Antibody side chains at the surface of a cupin domain

How does an antibody grip a surface where charged side chains, hydrophobic groups and exposed backbone lie side by side? Covering nonpolar atoms is generally favorable, but burying polar ones costs them their water. This is the problem posed by the strands and loops of our target, an (S)-ureidoglycine aminohydrolase cupin domain-containing protein from Gammaproteobacteria.

Target sequence: MSLDVTALVRFEGAATPAEHSTVAAERRVRGSGAQAVWNHYADASGQFFAGVWQGEVGAWRVHYTEHEFCHLLEGRVALHDEAGGSATFAAGDSFVIPAGFSGTWEVLEPARKLYAIFEPKAG

Starting antibody Fv: VH: QVQLVQSGAEVKKPGASVKVSCKASGYTFTGPYTNWMRQAPGQGLEWMGWIRTDDSETTYADKFQGRVTFTLDTSISTAYMELSRLRSDDTAVYYCARYVIDERGPNFYWGQGTLVTVSS VL: DVVMTQSPLSLPVTLGQPASISCRSSQSVDDNGSDLPVHWYLQKPGQSPQLLIYLTVVRYSGVPDRFSGSGSGTDFTLKISRVEAEDVGVYYCMQRHKKRLTFGQGTKLEIK

The predicted pose of the binder on its target:
Amino acid sequence: MSLDVTALVRFEGAATPAEHSTVAAERRVRGSGAQAVWNHYADASGQFFAGVWQGEVGAWRVHYTEHEFCHLLEGRVALHDEAGGSATFAAGDSFVIPAGFSGTWEVLEPARKLYAIFEPKAG
Amino acid sequence: QVQLVQSGAEVKKPGASVKVSCKASGYTFTGPYTNWMRQAPGQGLEWMGWIRTDDSETTYADKFQGRVTFTLDTSISTAYMELSRLRSDDTAVYYCARYVIDERGPNFYWGQGTLVTVSS
Amino acid sequence: DVVMTQSPLSLPVTLGQPASISCRSSQSVDDNGSDLPVHWYLQKPGQSPQLLIYLTVVRYSGVPDRFSGSGSGTDFTLKISRVEAEDVGVYYCMQRHKKRLTFGQGTKLEIK
Repeated sequence: MSLDVTALVRFEGAATPAEHSTVAAERRVRGSGAQAVWNHYADASGQFFAGVWQGEVGAWRVHYTEHEFCHLLEGRVALHDEAGGSATFAAGDSFVIPAGFSGTWEVLEPARKLYAIFEPKAG
Repeated sequence: QVQLVQSGAEVKKPGASVKVSCKASGYTFTGPYTNWMRQAPGQGLEWMGWIRTDDSETTYADKFQGRVTFTLDTSISTAYMELSRLRSDDTAVYYCARYVIDERGPNFYWGQGTLVTVSS
Repeated sequence: DVVMTQSPLSLPVTLGQPASISCRSSQSVDDNGSDLPVHWYLQKPGQSPQLLIYLTVVRYSGVPDRFSGSGSGTDFTLKISRVEAEDVGVYYCMQRHKKRLTFGQGTKLEIK
């Protein structure tokens, strides 16, 4: 690696603009689906992403083709699987959503998280 | 809205078998699992197991292992529960249920129940 | 296997008074160390069970705010702040572990 410290990406600071969006209506279960993302880093291959996510109270269906590390900074969320299993997470919790997970993301209290995502390419 | 409609009440003798149907209808985003529960008169709810609609994988509660079989007919959106070697203490209302997360939150949608009476 | 134990099994209550139902599970965490939440159902006479509280504390939408859930570890409680006539029925706690469902024995709430 010939990179130096100027290549390091700091999340704090206001350089990355927020990308506001609303979860697609067909995936929304409850709430507006309003969310914001600060995608601070994306690698050249388009497989690795890292940033901050923020979401309003609500719930929406998800299917993961990527592995996602999450560290919850604020709020409370739940992930529900298709069989009725659930796990809850609060501020300070860390977890990984592995590729292949299908279910529902529920925001119980307005939430913020750090994330790192690996999207594998078809091989 | 998912609707689960079950077959009608049945009266059986000890030693016989019963097959209860559960037909799903209506548009919905349900998970692929159909659960079966029963409730004996004056008693609580008892989980019997589930069948997964996408590949017919099953899990049976230990109490019913070897006596219960779950099957599917996906062409008519129907799940079946067959309980064999019936005893008088198998008299119960049998329910099918499917897990759904809707605008109100996570929940099971239940069939109306099927009374099976086992008497000599 | 998770075992759920409810108390009381019979709960006569005067209209307008509070009620409390306890549920104790035999296991506080899943095999992977995740907490096991409890879910509360009401089965009114002649009806299928209906959800009141999920994830121990979250009120299902449309359920009156006189219903609340609490608890942690192995001890869980459903409270009704002021019992109304429509609250009559059998209350069940439930946990899900390894895709298996386990119900408590039920608590029959009656107006005395």

Every structure, and every verdict on whether a change strengthens, weakens or preserves binding, is computed rather than measured. Binder residues are marked VH or VL and numbered sequentially along each chain. Each design is compared with its parent, the best design so far, and changes carry forward only where stated.

Design 1. Does arginine in place of VH Pro32 make binding tighter or looser? Prediction: neither; it binds about as well. The CDR-H1 proline rests against target Glu82. Arginine, despite its complementary charge, finds no lasting partner, which suggests that the proline's contact is dispensable.

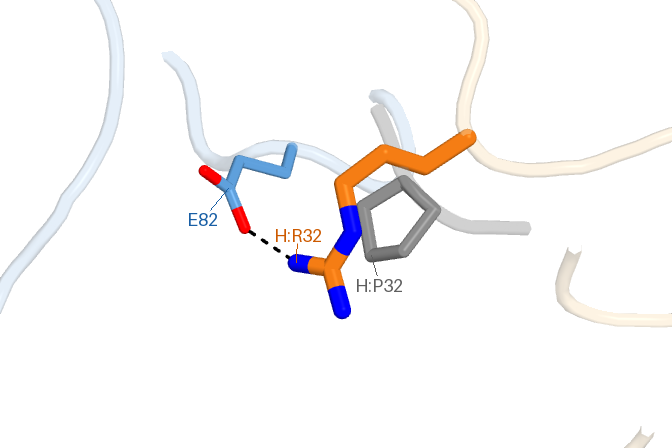
Arginine (orange) in place of VH Pro32 (gray), with target Glu82 (blue). Only one of the repeated predictions is pictured each time, with dashes for its possible hydrogen bonds; the description keeps to bonds found in a majority of the models.

Design 2. Does glycine in place of VL Val58 improve affinity? Prediction: no, poorer affinity. The CDR-L2 valine meets target Leu108. Glycine removes that hydrophobic side chain and may loosen the loop, but this complex cannot be modelled reliably, so the explanation is tentative.

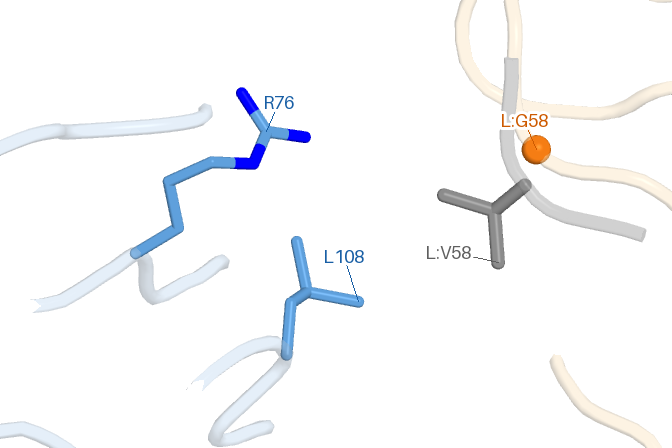
Glycine in place of VL Val58, with target Arg76 and Leu108.

Design 3. Could valine in place of VL Arg96 give a tighter hold? Prediction: yes, a much tighter hold. The CDR-L3 arginine lies along target Ala83, Gly84 and Gly85, hydrogen-bonding to the Ala83 backbone. Valine touches only the glycines, while VH Phe108 gains contact with target Gly84 and VL Pro37 with target Ser86. A compact, uncharged side chain probably lets this turn settle closer. The change carries forward.

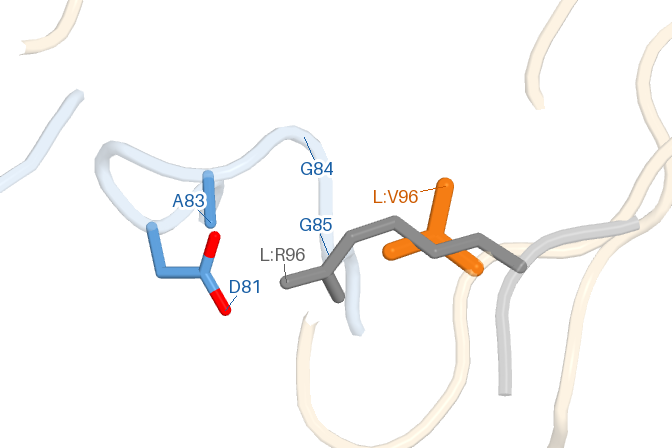
Valine in place of VL Arg96, with target Ala83, Gly84 and Gly85.

Design 4. With asparagine in place of VH Tyr99, is binding tighter or looser? Prediction: about the same. This CDR-H3 position trades packing against target Ala83 and Gly84 for a hydrogen bond to the Glu82 backbone, which may compensate for the missing ring.

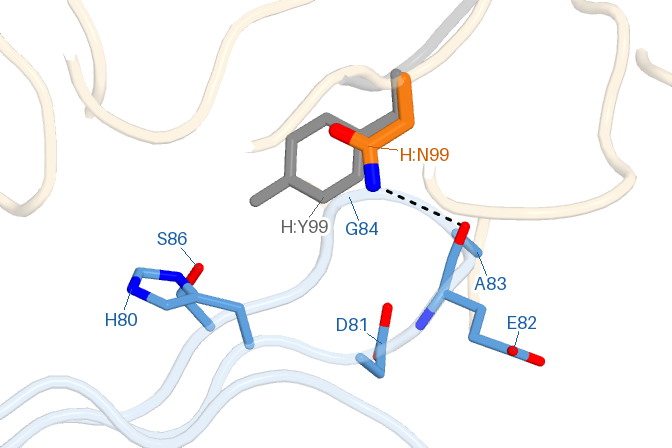
Asparagine in place of VH Tyr99, with target Glu82, Ala83 and Gly84.

Design 5. Does histidine in place of VH Ile101 give better affinity than the parent has? Prediction: yes, better affinity. Histidine keeps this CDR-H3 position's contacts with target His80 and Thr104 and adds Glu106, although VH Tyr99 loses target Ala83. A polar ring plausibly suits these polar neighbors better than a hydrocarbon does. The change carries forward.

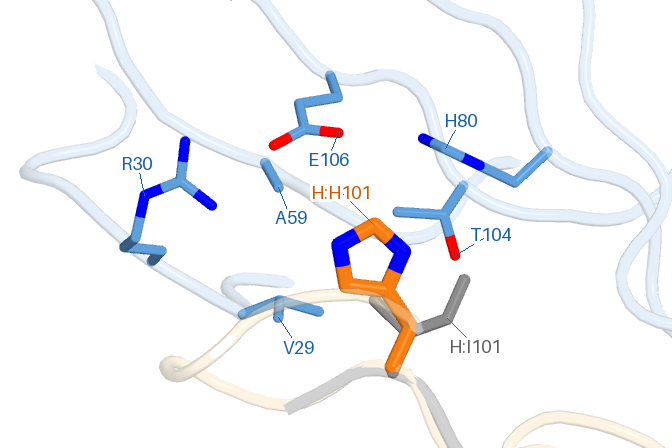
Histidine in place of VH Ile101, with target His80, Thr104 and Glu106.

Design 6. Could isoleucine in place of VL Val57 tighten the hold? Prediction: no, the hold stays similar. The CDR-L2 valine only grazes target Arg76, and isoleucine makes no persistent contact. Neither can pair with that positive charge.

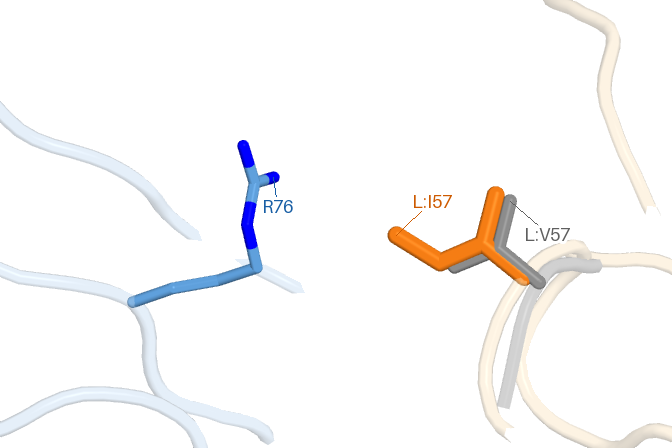
Isoleucine in place of VL Val57, with target Arg76.

Design 7. Does leucine in place of VH Tyr99 tighten or loosen binding? Prediction: it loosens binding. Leucine keeps contact with target Gly84 and adds Glu82, but VH His101 loses target Glu106. Exchanging a flat ring for a branched chain may disturb the neighboring part of CDR-H3.

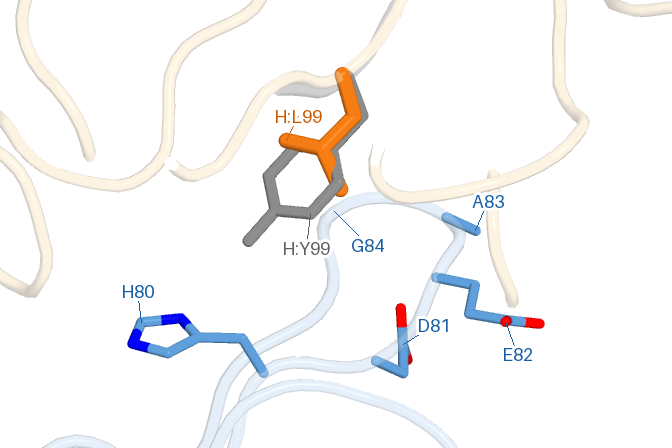
Leucine in place of VH Tyr99, with target Glu82 and Gly84.

Design 8. Is affinity better with histidine in place of VL Pro37? Prediction: no, about equal. The CDR-L1 proline touches target Ser86, whereas histidine lies against Thr88 and hydrogen-bonds to it. One contact on this strand appears to substitute for another.

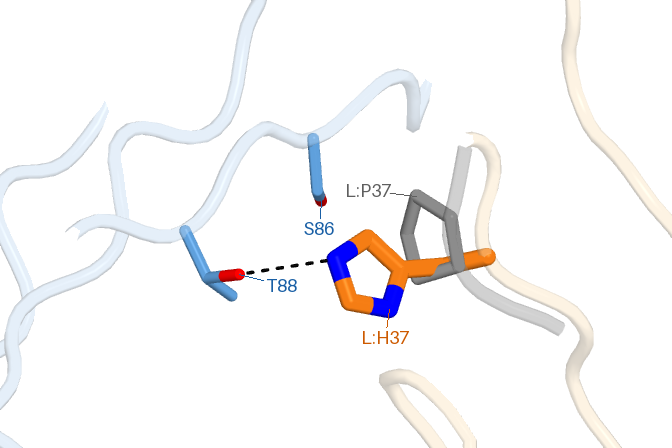
Histidine in place of VL Pro37, with target Ser86 and Thr88.

Design 9. Could isoleucine in place of VH Thr30 strengthen the grip? Prediction: no, the grip stays similar. The CDR-H1 threonine brushes target Arg61, Glu82 and Thr104, while isoleucine has no stable partner. Neighboring VH Phe29 gains contact with target Arg27, Arg28 and Val29, without evident benefit.

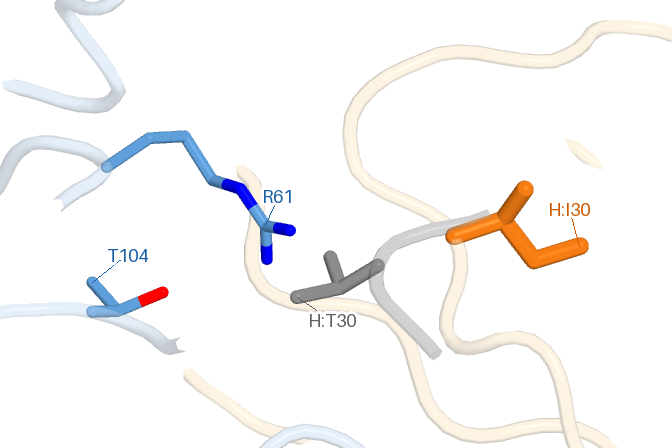
Isoleucine in place of VH Thr30, with target Arg61 and Thr104.

Design 10. With threonine in place of VH Tyr99 and alanine in place of VH His101, is binding tighter or looser? Prediction: much looser than the parent's. Both smaller side chains merely skim the target, and the binder shifts. VH Pro106 loses target His80, and VH Phe108 loses target Gly84. VH Arg104 reaches target Ala59 and His80 but nears the like charge of Arg30. Lost packing and repulsion may both contribute, and the two changes cannot be separated.

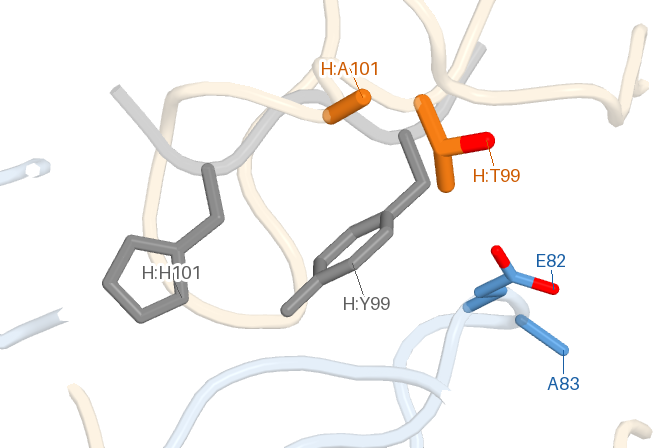
Threonine and alanine in place of VH Tyr99 and His101, with the parent overlaid on the new pose beside target Glu82 and Ala83.

Design 11. Does methionine in place of VH Tyr99 improve affinity? Prediction: no, far poorer affinity. Methionine still touches target Gly84, but VL Leu55 loses target Thr88. A flexible chain may support the interface less well than a ring, though the contacts do not explain so large a drop.

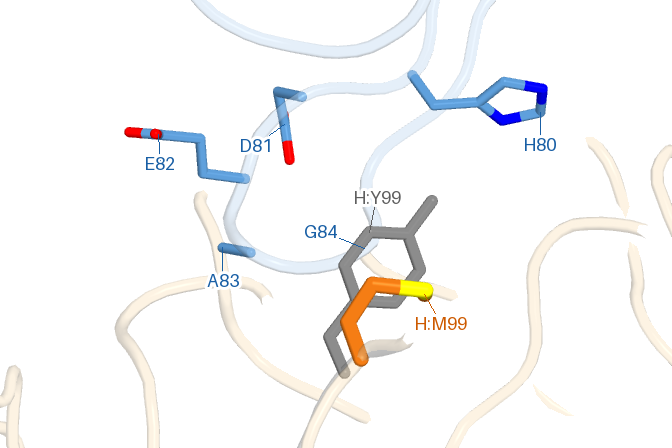
Methionine in place of VH Tyr99, with target His80 through Gly84.

Design 12. Could tyrosine in place of VH His101, with isoleucine in place of VH Glu103, give a tighter hold? Prediction: no, a looser hold. Tyrosine keeps histidine's partners, adds target Val29 and Ala59, and hydrogen-bonds to Arg30, Glu106 and, through its own backbone, Arg61. The isoleucine's backbone, also in CDR-H3, bonds to target Arg30, and VH Phe29 and Tyr99 gain contacts too. These gains leave the loss unexplained: a busier interface need not be a better one.

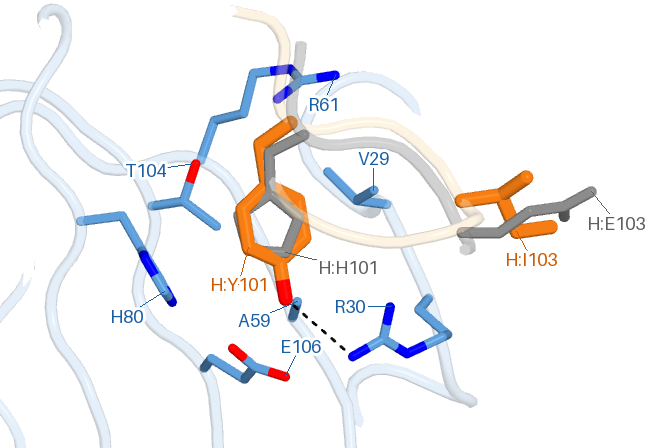
Tyrosine and isoleucine in place of VH His101 and Glu103, with target Arg30, Arg61, His80 and Glu106.

Design 13. Does phenylalanine in place of VL Leu55 make binding tighter or looser? Prediction: far looser. The CDR-L2 leucine sits against target His80, Thr88 and Leu108. Phenylalanine also reaches Ala78 and Ser86, but VL Tyr54 loses its hydrogen bond to target Glu106, and VL Pro37 loses target Ser86. The larger ring probably displaces its neighbors.

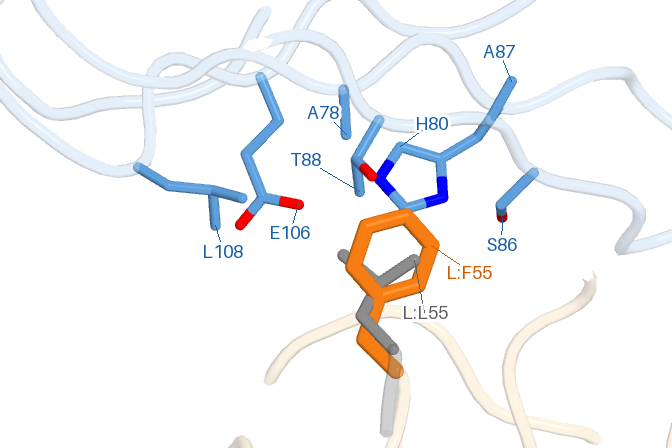
Phenylalanine in place of VL Leu55, with target Ala78, His80, Ser86, Thr88 and Leu108.

Design 14. Does arginine in place of VH Tyr99 give better affinity? Prediction: no, poorer affinity. Contact with target Gly84 remains, and VL Tyr54 and Val58 gain target His80 and Leu108, respectively. The contacts offer no clear cause, though partly burying a charge could be costly.

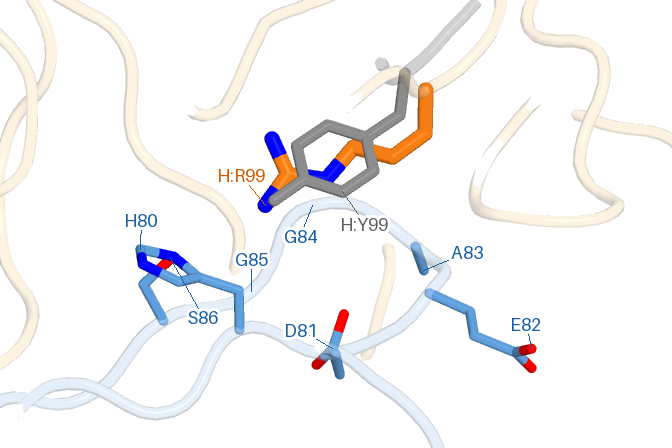
Arginine in place of VH Tyr99, with target His80 through Ser86.

Design 15. Could isoleucine in place of VL Ser34, with aspartate in place of VL Val57, tighten the hold? Prediction: yes, a tighter hold. Where the CDR-L1 serine hardly reaches target Ala87, isoleucine nestles against Ala87 and Phe89. Aspartate turns a glancing contact with target Arg76 into a salt bridge, and VL Tyr54, Leu55 and Val58 gain packing. Both changes look chemically suitable, but neither is tested alone. Both carry forward.

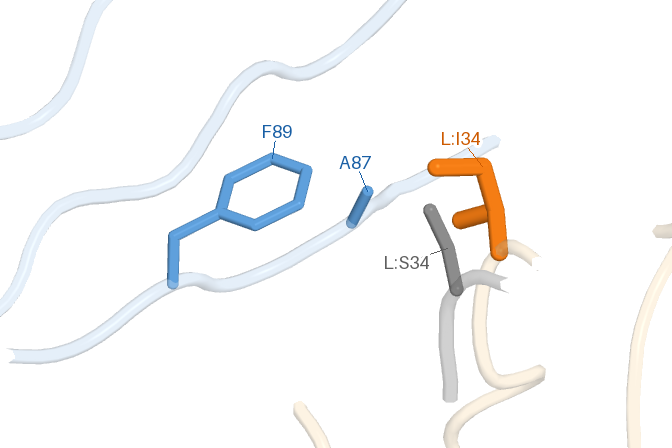
Isoleucine in place of VL Ser34, with target Ala87 and Phe89.

Design 16. With methionine in place of VH Tyr99 and tyrosine in place of VL Asp57, is binding tighter or looser? Prediction: looser. In this parent VH Tyr99 covers target Glu82, Ala83 and Gly84; methionine keeps only Gly84. The new VL tyrosine touches and hydrogen-bonds to target Arg76 but forfeits the salt bridge, and VL Leu55 loses target Ser86 and Thr88. Methionine alone is unfavorable in design 11, so the tyrosine's share is unclear.

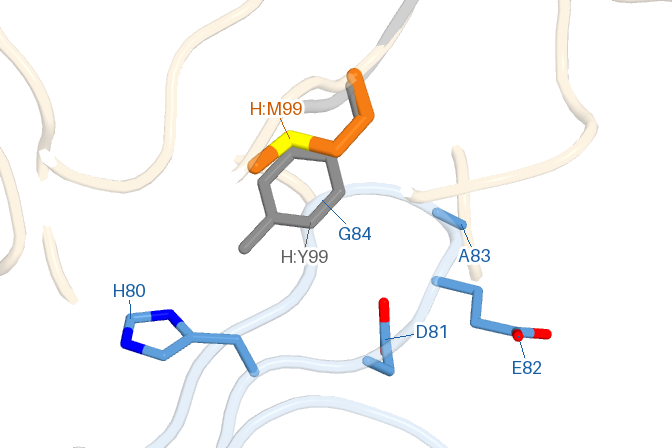
Methionine in place of VH Tyr99, with target Glu82, Ala83 and Gly84.

Design 17. Do serine in place of VH Gly31 and phenylalanine in place of VH Tyr99 improve affinity? Prediction: no, about equal affinity. The CDR-H1 glycine scarcely meets target Glu82, whereas serine rests against it and hydrogen-bonds to its backbone. Phenylalanine loses Glu82 but keeps target Ala83 and Gly84. Tyrosine's hydroxyl may be dispensable, or serine may offset its loss.

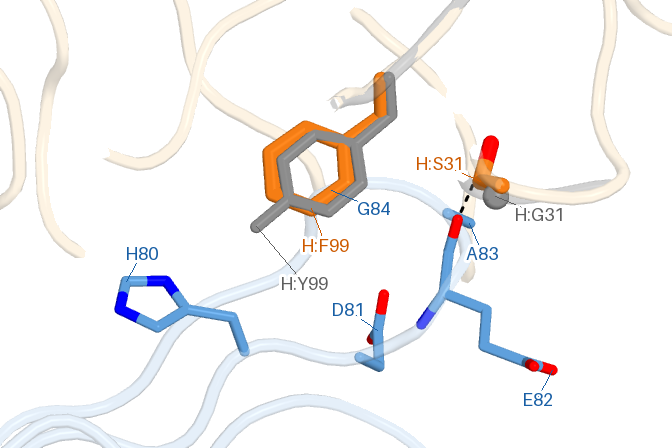
Serine and phenylalanine in place of VH Gly31 and Tyr99, with target Glu82, Ala83 and Gly84.

The best overall is design 15, which combines VH His101 with VL Ile34, Asp57 and Val96. It is predicted to bind far better than the start, and its interface is modelled with confidence.

Final sequence: VH: QVQLVQSGAEVKKPGASVKVSCKASGYTFTGPYTNWMRQAPGQGLEWMGWIRTDDSETTYADKFQGRVTFTLDTSISTAYMELSRLRSDDTAVYYCARYVHDERGPNFYWGQGTLVTVSS VL: DVVMTQSPLSLPVTLGQPASISCRSSQSVDDNGIDLPVHWYLQKPGQSPQLLIYLTDVRYSGVPDRFSGSGSGTDFTLKISRVEAEDVGVYYCMQVHKKRLTFGQGTKLEIK

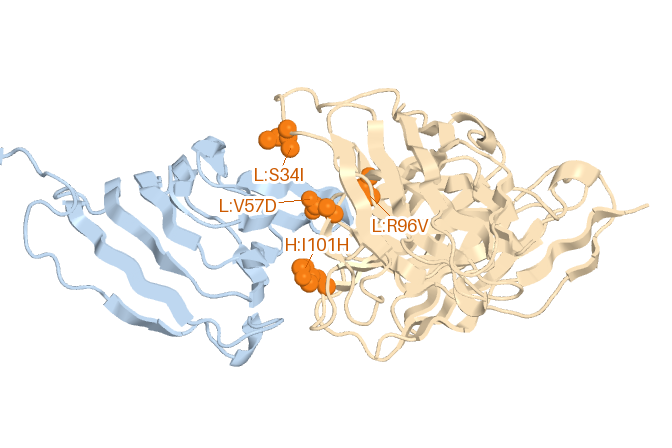
The final complex, with the target pale blue, the binder pale orange and side chains that differ from the start as orange spheres.

What does this target want from a binder? At its Glu82 to Gly85 turn, the predictions favor compact, uncharged valine at VL 96 and an aromatic ring at VH 99, although backbone-bonding asparagine is tolerated there in an earlier parent. VH Pro32, Tyr33 and Phe108 and VL Lys99 complete the cover. Over target His80, Thr104 and Glu106, they favor histidine's modest polar ring at VH 101, supported by VH Pro106 and a hydrogen bond from framework residue VL Tyr54. They also favor keeping aliphatic VL Leu55 and Val58 and, as a pair, a hydrophobic VL 34 facing target Ala87 and Phe89 with an acidic VL 57 facing target Arg76.

The predictions argue against leucine, methionine or arginine at VH 99, shrinking VH 99 and 101 together, and combining VH Tyr101 with Ile103. In VL, they disfavor phenylalanine at 55, glycine at 58 and arginine at 96. Extra contacts alone are a poor guide, so check what each change does to its neighbors.